# Design review: a minibinder for BamE

The target is outer membrane protein assembly factor BamE.

Target sequence: MKHRIFVFIFLLSSLIAKSQTSNIMTSSEFEGIKINTTTLADLKKTKGKQSAVEKLLGPAASFSMNETETYYYFTFNGLKVDFSTMGSKPFVESFEINSNASSITIKGATVTIGDNISKLGKIVFSLGRNGAKSILFTECEDCDAFINIEFDQAANTITKISYMDMS

Starting binder sequence: NDEEEEELRILMIKFRRMLRRLLGFDPDDADDDDDDDDEDGRRRRYLLRAYRAMRQVKAEGGSAEEFRARSRRYIINYLLGNDDQ

Co-folded model of the target and the binder:
């Protein structure tokens, strides 16, 4: 009786430990993610310089910097991009796609706001406390940079696409 | 050491900026009497709690890896909707 209960608890712990919460990509795949027609790698190479960024993404609707010129803020149609030059050098600190005027390409699948998540192909969901589903793409489970795709749980349509580099 | 302390200072600045983007305002300017009871209010209060917690981690002189791991957990929990604590 007691050994069967112990084995059952151990098996449940094993099942929980096998749950995967993010879609793991190789470095080449992650750096090859495209915002519109621009790869993340090429966007990083601009180092946030306004003319270089605008050559890749088109003219910004707005551009500004903080007083020390260590943070650069760009707004485009359906896209916000923030660069940082502080610390250990993630030059793209974040971006957000918030309308269908901009799109993302992940491993050959191009999606935007309003698209069904099925266009991403086979994906793994991250589950929240209330069973809400999210989609995360990253290079490793504990990596500091990730793509988050938010979607309407009932319609499975994309509502926001964001990137953060917390390194 | 001075290098770790400087790295923590930079990480805290980056975290504050990320929270500003998510909140729409600087967390240093937050009023503790935000009393919205809806989901948006709960989500803002979660991020403000995260901000205060990470300020404490910096003040205690934790490692940069510890700071990144904890701040990342706060942001992921927020994105997953695990922000009702």
């Amino acid at each position: 009786m007691k050994h069967r209960i112990f084995v059952f608890i151990f098996l449940l712990s094993s099942l929980i430990a096998k749950s995967q919460t993010s879609n793991i990509m190789t470095s080449s795949e992650f750096e090859g993610i495209k915002i519109n027609t621009t790869t993340l790698a090429d966007l990083k190479k601009t180092k946030g310089k306004q003319s270089a960024v605008e050559k890749l993404l088109g003219p910004a609707a707005s551009f500004s910097m903080n007083e020390t010129e260590t943070y650069y803020y760009f707004t485009f149609n359906g896209l916000k991009v923030d660069f940082s030059t502080m610390g250990s050098k993630p030059f793209v600190e974040s971006f957000e796609i918030n309308s269908n005027a901009s799109s993302i390409t992940i491993k050959g699948a191009t999606v935007t706001i309003g698209d069904n998540i099925s266009k991403l192909g086979k994906i793994v969901f991250s589950l929240g406390r209330n069973g809400a589903k999210s989609i995360l793409f990253t290079e490793c489970e504990d990596c500091d940079a990730f793509i988050n795709i938010e979607f309407d749980q009932a319609a499975n349509t994309i509502t926001k696409i964001s990137y953060m580099d917390m390194s | 050491n001075d290098e770790e302390e400087e790295e923590l200072r930079i990480l805290m600045i980056k975290f504050r900026r990320m929270l500003r983007r998510l909140l729409g305002f600087d967390p240093d300017d937050a009023d503790d009497d935000d009393d919205d009871d809806d989901e948006d209010g709960r989500r803002r209060r979660y991020l403000l709690r995260a901000y205060r917690a990470m300020r404490q981690v910096k003040a205690e002189g934790g490692s940069a890896e510890e700071f990144r791991a904890r701040s990342r957990r706060y942001i992921i929990n927020y994105l997953l909707g695990n922000d009702d604590q």

All structures and binding changes described here are a computational model's predictions, not experimental observations.

Variant 1. The starting design, the first reference, receives R17A and R73Q. In binder helix 1, R17 lies against target Y71 and Y73, hydrogen-bonds to the latter and forms a salt bridge with target E93; R73, in helix 3, has no lasting contact. From what the model says, the pair likely enhances binding, and it becomes the reference. A17 keeps only the Y71 contact, while Q73 grazes target Q20, which binder I76 now meets too. Arginine's polar bonds at 17 may not repay the cost of confining a long, charged side chain, though either mutation could be responsible.

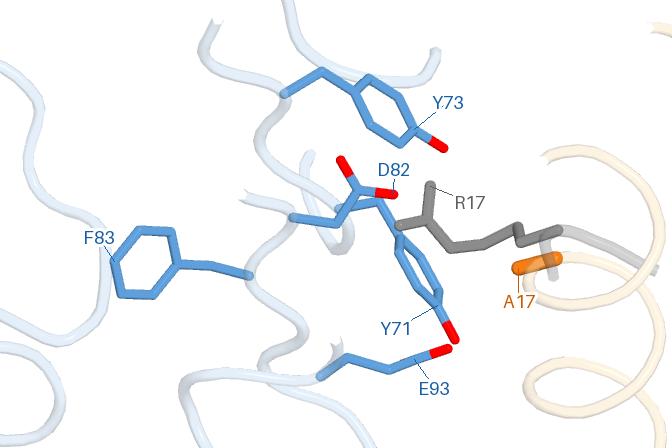
R17A near target Y71, Y73, D82 and E93, with the old side chain gray, the new one orange and target residues blue. Each close-up shows one of several predicted models, with close polar atoms joined by dashes; the text counts only contacts that most of the models share.

Variant 2. The mutations are I13T and R72L. Binder I13 rests on target M86, while R72 in helix 3 touches target M166, hydrogen-bonds to the D142 backbone and pairs with D144. For this variant, the interface is predicted to bind worse, so the reference stands. T13 still reaches M86, and L72 lies against target F146 and M166. Leucine cannot bond to the acidic loop, a plausible cost, although the smaller, more polar threonine may contribute.

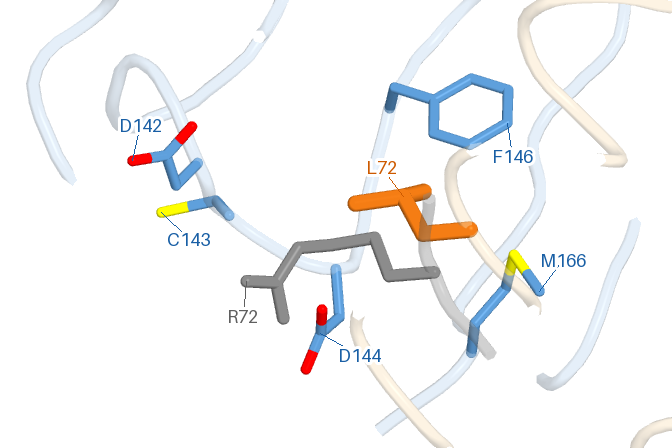
R72L beside target D142, D144, F146 and M166.

Variant 3. K14R and A17H both alter helix 1. Binder K14 touches target M86 and hydrogen-bonds to the S167 backbone; A17 touches only target Y71. Our calculations indicate that the pair favors complex formation, and both mutations enter the reference. R14 keeps lysine's contacts and adds target F91, a salt bridge to E93 and a hydrogen bond to the D165 backbone. H17 meets both target tyrosines and hydrogen-bonds to Y73 and E93. Arginine's broad charged tip and histidine's compact polar ring both seem suited to this aromatic, acidic patch, and their contributions cannot be separated.

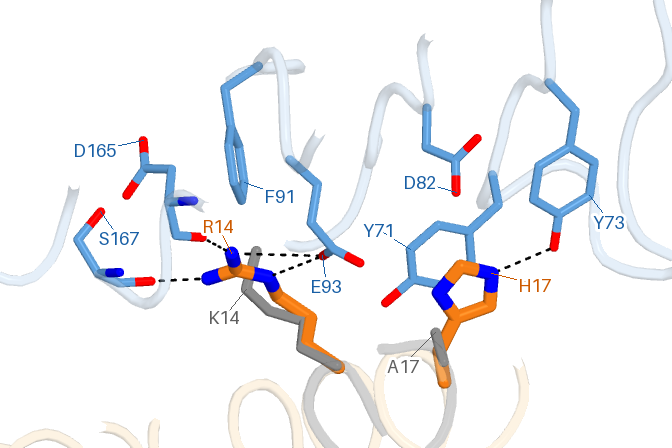
K14R and A17H among target Y71, Y73, F91, E93, D165 and S167.

Variant 4. H17R is paired with D84Q. Binder H17 engages target Y71, Y73 and E93, while D84, in the binder's tail loop, only brushes target R129. Introducing the pair is predicted to lower binding, and neither mutation is kept. R17 holds Y71 and the hydrogen bond to Y73 but misses E93, and binder R14 slips off target M86. Q84 makes no lasting contact. A second arginine so near R14 may crowd the site, though the tail also loses a charge.

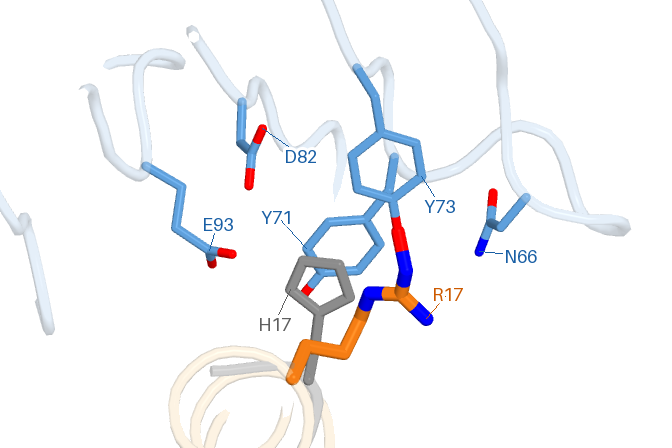
H17R near target Y71, Y73, D82 and E93.

Variant 5. R14I and M18S replace binder R14, which bonds to target E93, D165 and S167, and M18, which lies against target E93 and M166. Flag on this pair: possible affinity loss, so the reference is unchanged. I14 touches target M86 and M166, and S18 hydrogen-bonds to E93. The likely problem is that isoleucine cannot supply arginine's polar bonds, while serine is too short to cover M166 as methionine does.

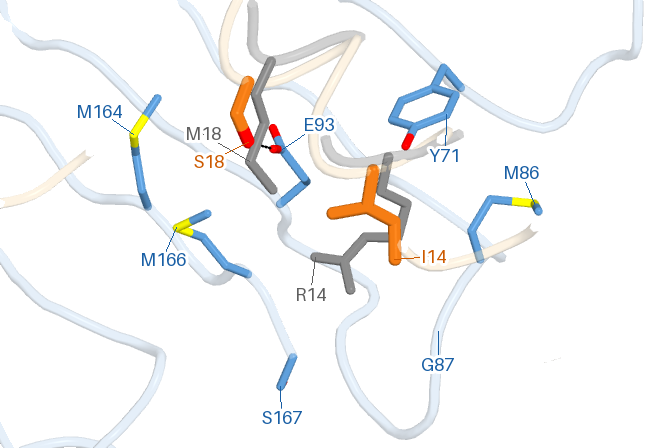
R14I and M18S near target M86, E93, M166 and S167.

Variant 6. The mutations are R42Q, at a helix 2 position with no persistent target contact, and Q73M, where the glutamine just reaches target Q20. From what the model says, they likely have no effect on binding, and neither is adopted. Neither new side chain settles on the target, which suggests that the light Q20 contact from position 73 matters little.

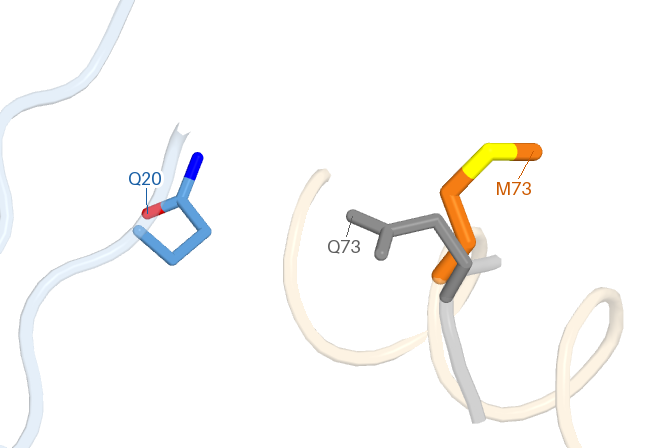
Q73M beside target Q20.

Variant 7. I10G and L80A shorten side chains in helices 1 and 3. Binder I10 rests against target M86 and G87, and L80 against target S126. For this variant, the interface is expected to bind worse, and the reference is retained. G10 scarcely meets M86, and A80 makes only glancing contacts around target S126, G128 and S134. Lost nonpolar surface at both sites probably explains the result, and glycine may also loosen helix 1.

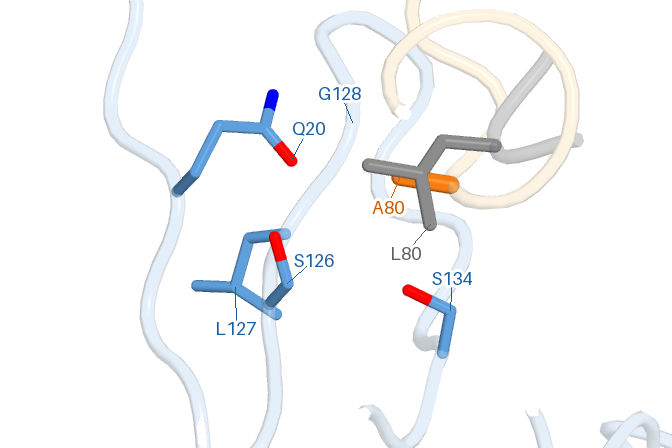
L80A near target Q20, S126, G128 and S134.

Variant 8. I76Q is combined with D84L. Binder I76 sits against target Q20 and F146, and D84 lightly touches target R129. Our calculations indicate that the pair is neutral toward complex formation, and it is not carried forward. Q76 keeps F146 but loses Q20, and L84 finds no stable partner. Glutamine's methylene groups may cover enough of the phenylalanine ring to stand in for isoleucine.

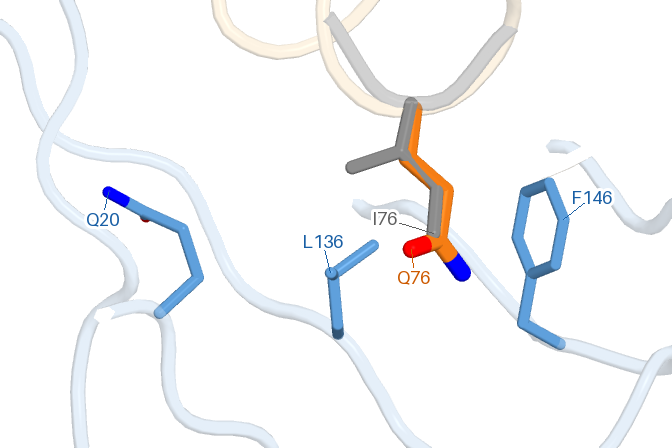
I76Q near target Q20, L136 and F146.

Variant 9. H17R now comes with L80Q. Binder H17 contacts target Y71, Y73 and E93, and L80 leans on target S126. Introducing these mutations is predicted to lower binding, so both are dropped. R17 again misses E93, and binder R14 loses target F91; Q80 trades nonpolar contact for a hydrogen bond to S126. As in variant 4, arginine at 17 appears to disturb R14, although losing leucine may also matter.

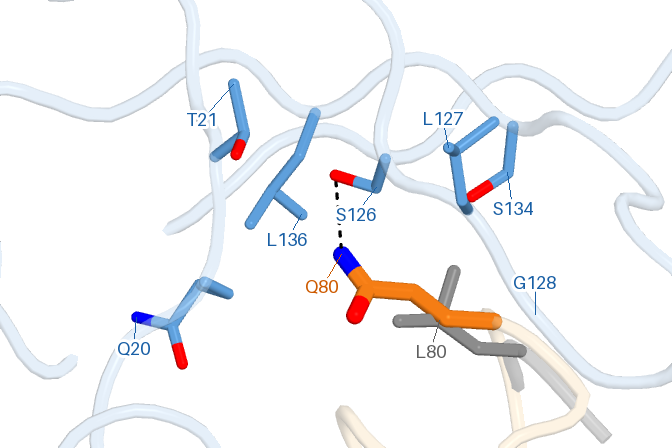
L80Q near target Q20, S126, G128, S134 and L136.

Variant 10. The mutations are I75V and D83L. In helix 3, binder I75 lies against target M164 and M166; D83, in the tail, makes no sustained contact. Flag on this pair: possible affinity gain, and it becomes the reference. V75 touches the same methionines, L83 stays off the target, and binder R21 now sits near target K80, a like charge. These contacts do not explain the gain. A slightly better fit for valine or one less charge in the tail are both possibilities.

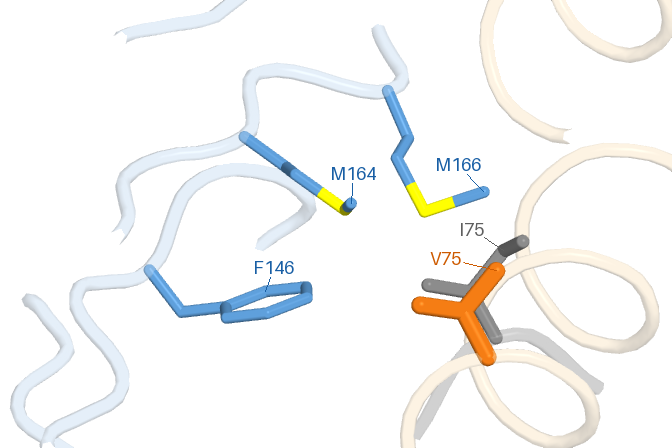
I75V beside target F146, M164 and M166.

Variant 11. M18K and R72H replace binder M18, which touches target E93 and M166, and R72, which bonds to target D142 and D144. From what the model says, the pair likely has no effect on binding, and the reference stays. K18 takes over the salt bridge to E93 and the backbone bonds to target D165 and S167, all of which binder R14 loses. H72 keeps M166 and hydrogen-bonds to the target's C143 backbone. Lysine thus seems mainly to substitute for R14, while histidine retains a polar link to the loop that leucine lacks in variant 2.

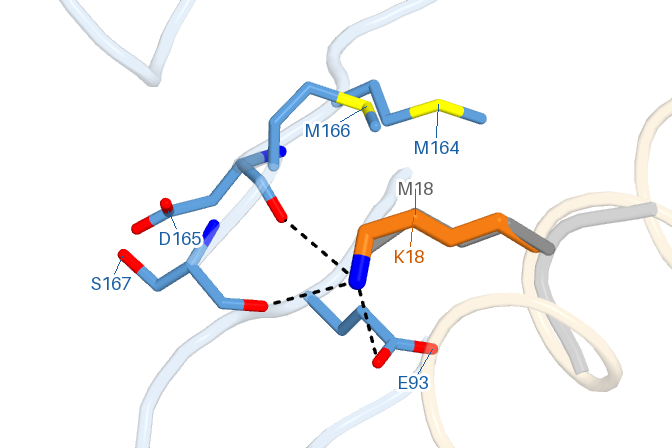
M18K among target E93, M164, D165, M166 and S167.

Variant 12. I76P accompanies D84E. Binder I76 touches target Q20 and F146 from within helix 3, and in the current reference D84 forms a salt bridge with target R129. For this variant, the interface is predicted to bind far worse, and it is set aside. P76 keeps only F146, E84 hardly reaches R129, and binder R68 loses target D144 and S167. Since glutamine is tolerated at 76 in variant 8, the likeliest cause is proline distorting the helix, as it lacks a backbone NH. The weakened salt bridge may add to the loss.

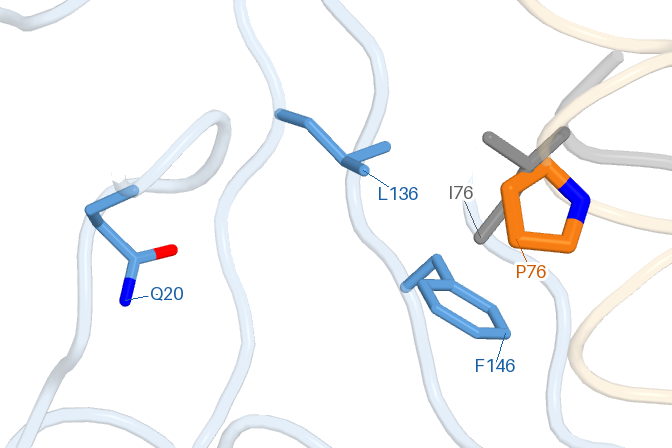
I76P near target Q20, L136 and F146.

Variant 13. M18K is paired with D84N. Binder M18 contacts target E93 and M166, and D84 pairs with target R129. Our calculations indicate that these mutations disfavor complex formation, so neither is kept. K18 again displaces R14 from its polar partners, and uncharged N84 only skims R129. Comparison with variant 11 points toward the lost salt bridge, but R72H could be offsetting a cost of K18 there. Variant 8 also tolerates leucine at 84, albeit in a reference where that bridge is absent.

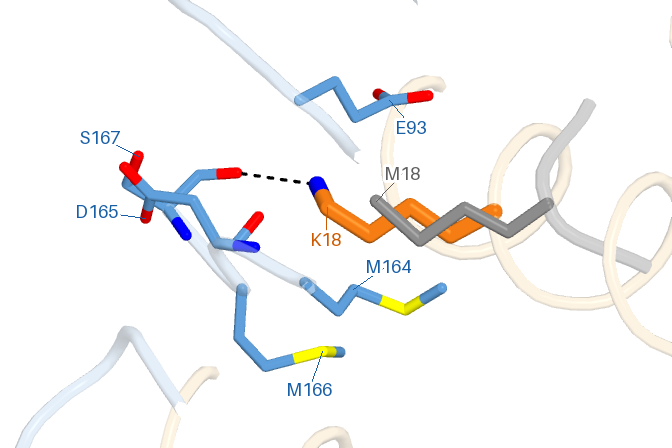
M18K beside target E93, M164, D165, M166 and S167.

Variant 14. The mutations are R14K and N82D. Binder R14 contacts target M86, F91, E93, D165 and S167; N82, in the tail, touches target G128 and hydrogen-bonds to the R129 backbone. Introducing the pair is expected to leave binding intact, and the reference does not change. K14 retains only the S167 bond. D82 keeps asparagine's contacts and also lies against R129, to which binder Q85 now hydrogen-bonds. Gains in the tail may offset losses at 14, or arginine's extra contacts may be worth less than they appear.

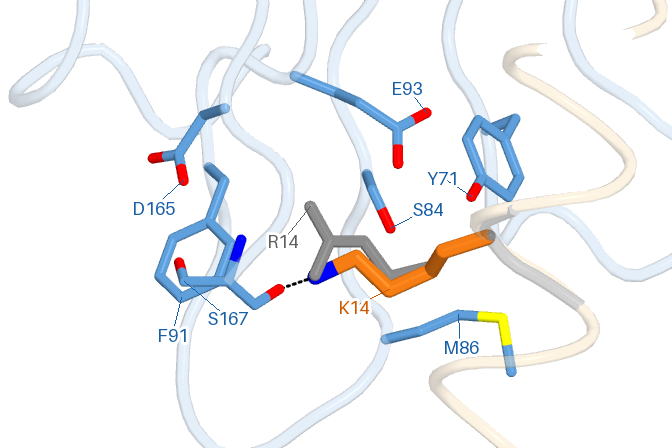
R14K near target M86, F91, E93, D165 and S167.

Variant 15. R21Y and L79T alter helices 1 and 3. Binder R21 forms a salt bridge with target D82 while close to target K80, and L79 lies against target F146 and N148. Flag on this pair: possible affinity loss, leaving the reference in place. Y21 hydrogen-bonds to target E96 and touches M164, which binder V75 loses, and T79 keeps only N148. Relief from the nearby like charge apparently fails to make up for the lost salt bridge, the lost leucine contact with F146, or both.

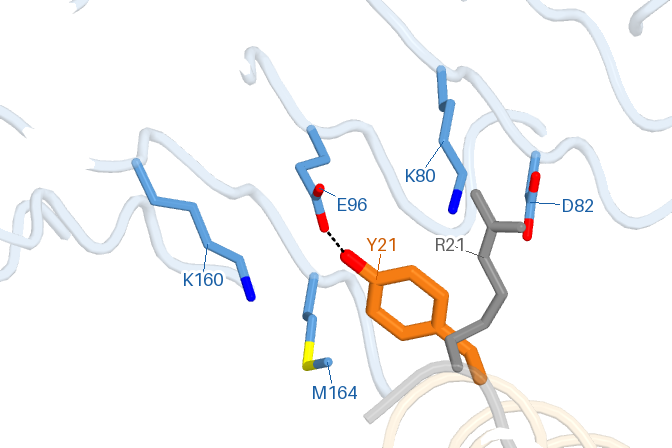
R21Y among target K80, D82, E96 and M164.

Variant 16. H17F is combined with L79H. In the current reference, binder H17 touches target Y71 and hydrogen-bonds to Y73, while L79 meets target F146 and N148. From what the model says, the pair likely diminishes binding, and it is not adopted. F17 keeps Y71 but cannot form the hydrogen bond. H79 has the same neighbors as leucine, though its polar ring may suit F146 less well. Either change could account for the loss.

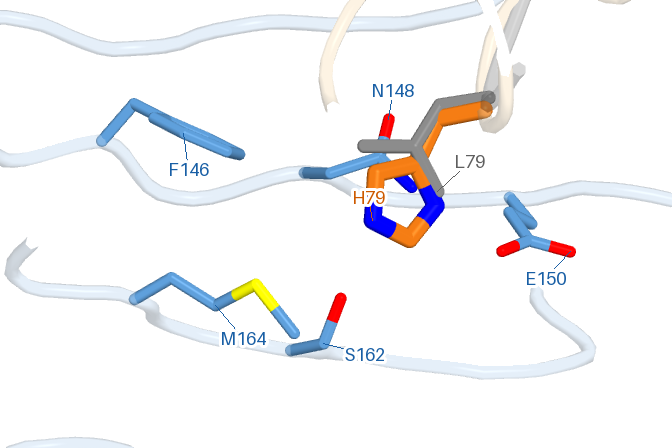
L79H near target F146, N148, E150 and M164.

The best design overall is variant 10, which differs from the start by K14R, R17H, R73Q, I75V and D83L. It is predicted to bind far better than the starting design, and its interface is modelled with confidence.

Final binder sequence: NDEEEEELRILMIRFRHMLRRLLGFDPDDADDDDDDDDEDGRRRRYLLRAYRAMRQVKAEGGSAEEFRARSRQYVINYLLGNLDQ

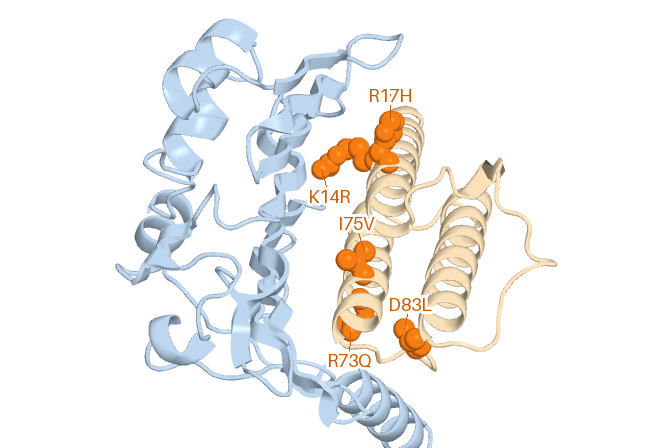
The final complex, with BamE pale blue, the binder pale orange and side chains that differ from the start as orange spheres.

The predictions favor a binder that presents helices 1 and 3 to BamE, combining nonpolar contact with a few well-placed polar groups. Because every variant changes two residues, the preferences at single positions remain inferences.

On helix 1, they favor isoleucine at 10 and 13 against target M86, and F15, M18 and L22 over target M164 and M166, although 15 and 22 are never varied. Position 14 suits a long, positive side chain directed at target E93 and the D165 and S167 backbone, with arginine making the fullest contacts. Position 17 suits a compact hydrogen-bonding residue such as histidine beside target Y71 and Y73, and 21 an arginine facing target D82.

On helix 3 and the tail, they favor arginine, or possibly histidine, at 72 for the target loop from D142 to D144. Valine at 75 covers the target methionines, isoleucine at 76 and leucine at 79 cover target F146, and leucine at 80 rests on target S126. Aspartate at 84 may help by pairing with target R129. Positions 42 and 73 look permissive.

The predictions argue most strongly against proline within helix 3. They also discourage stripping side chains from 10 and 80, placing polar residues at 79, and removing hydrogen-bonding ability from 14 or 72. Extra positive residues at 17 or 18 bring no predicted gain, apparently because they compete with R14 for the same part of the target.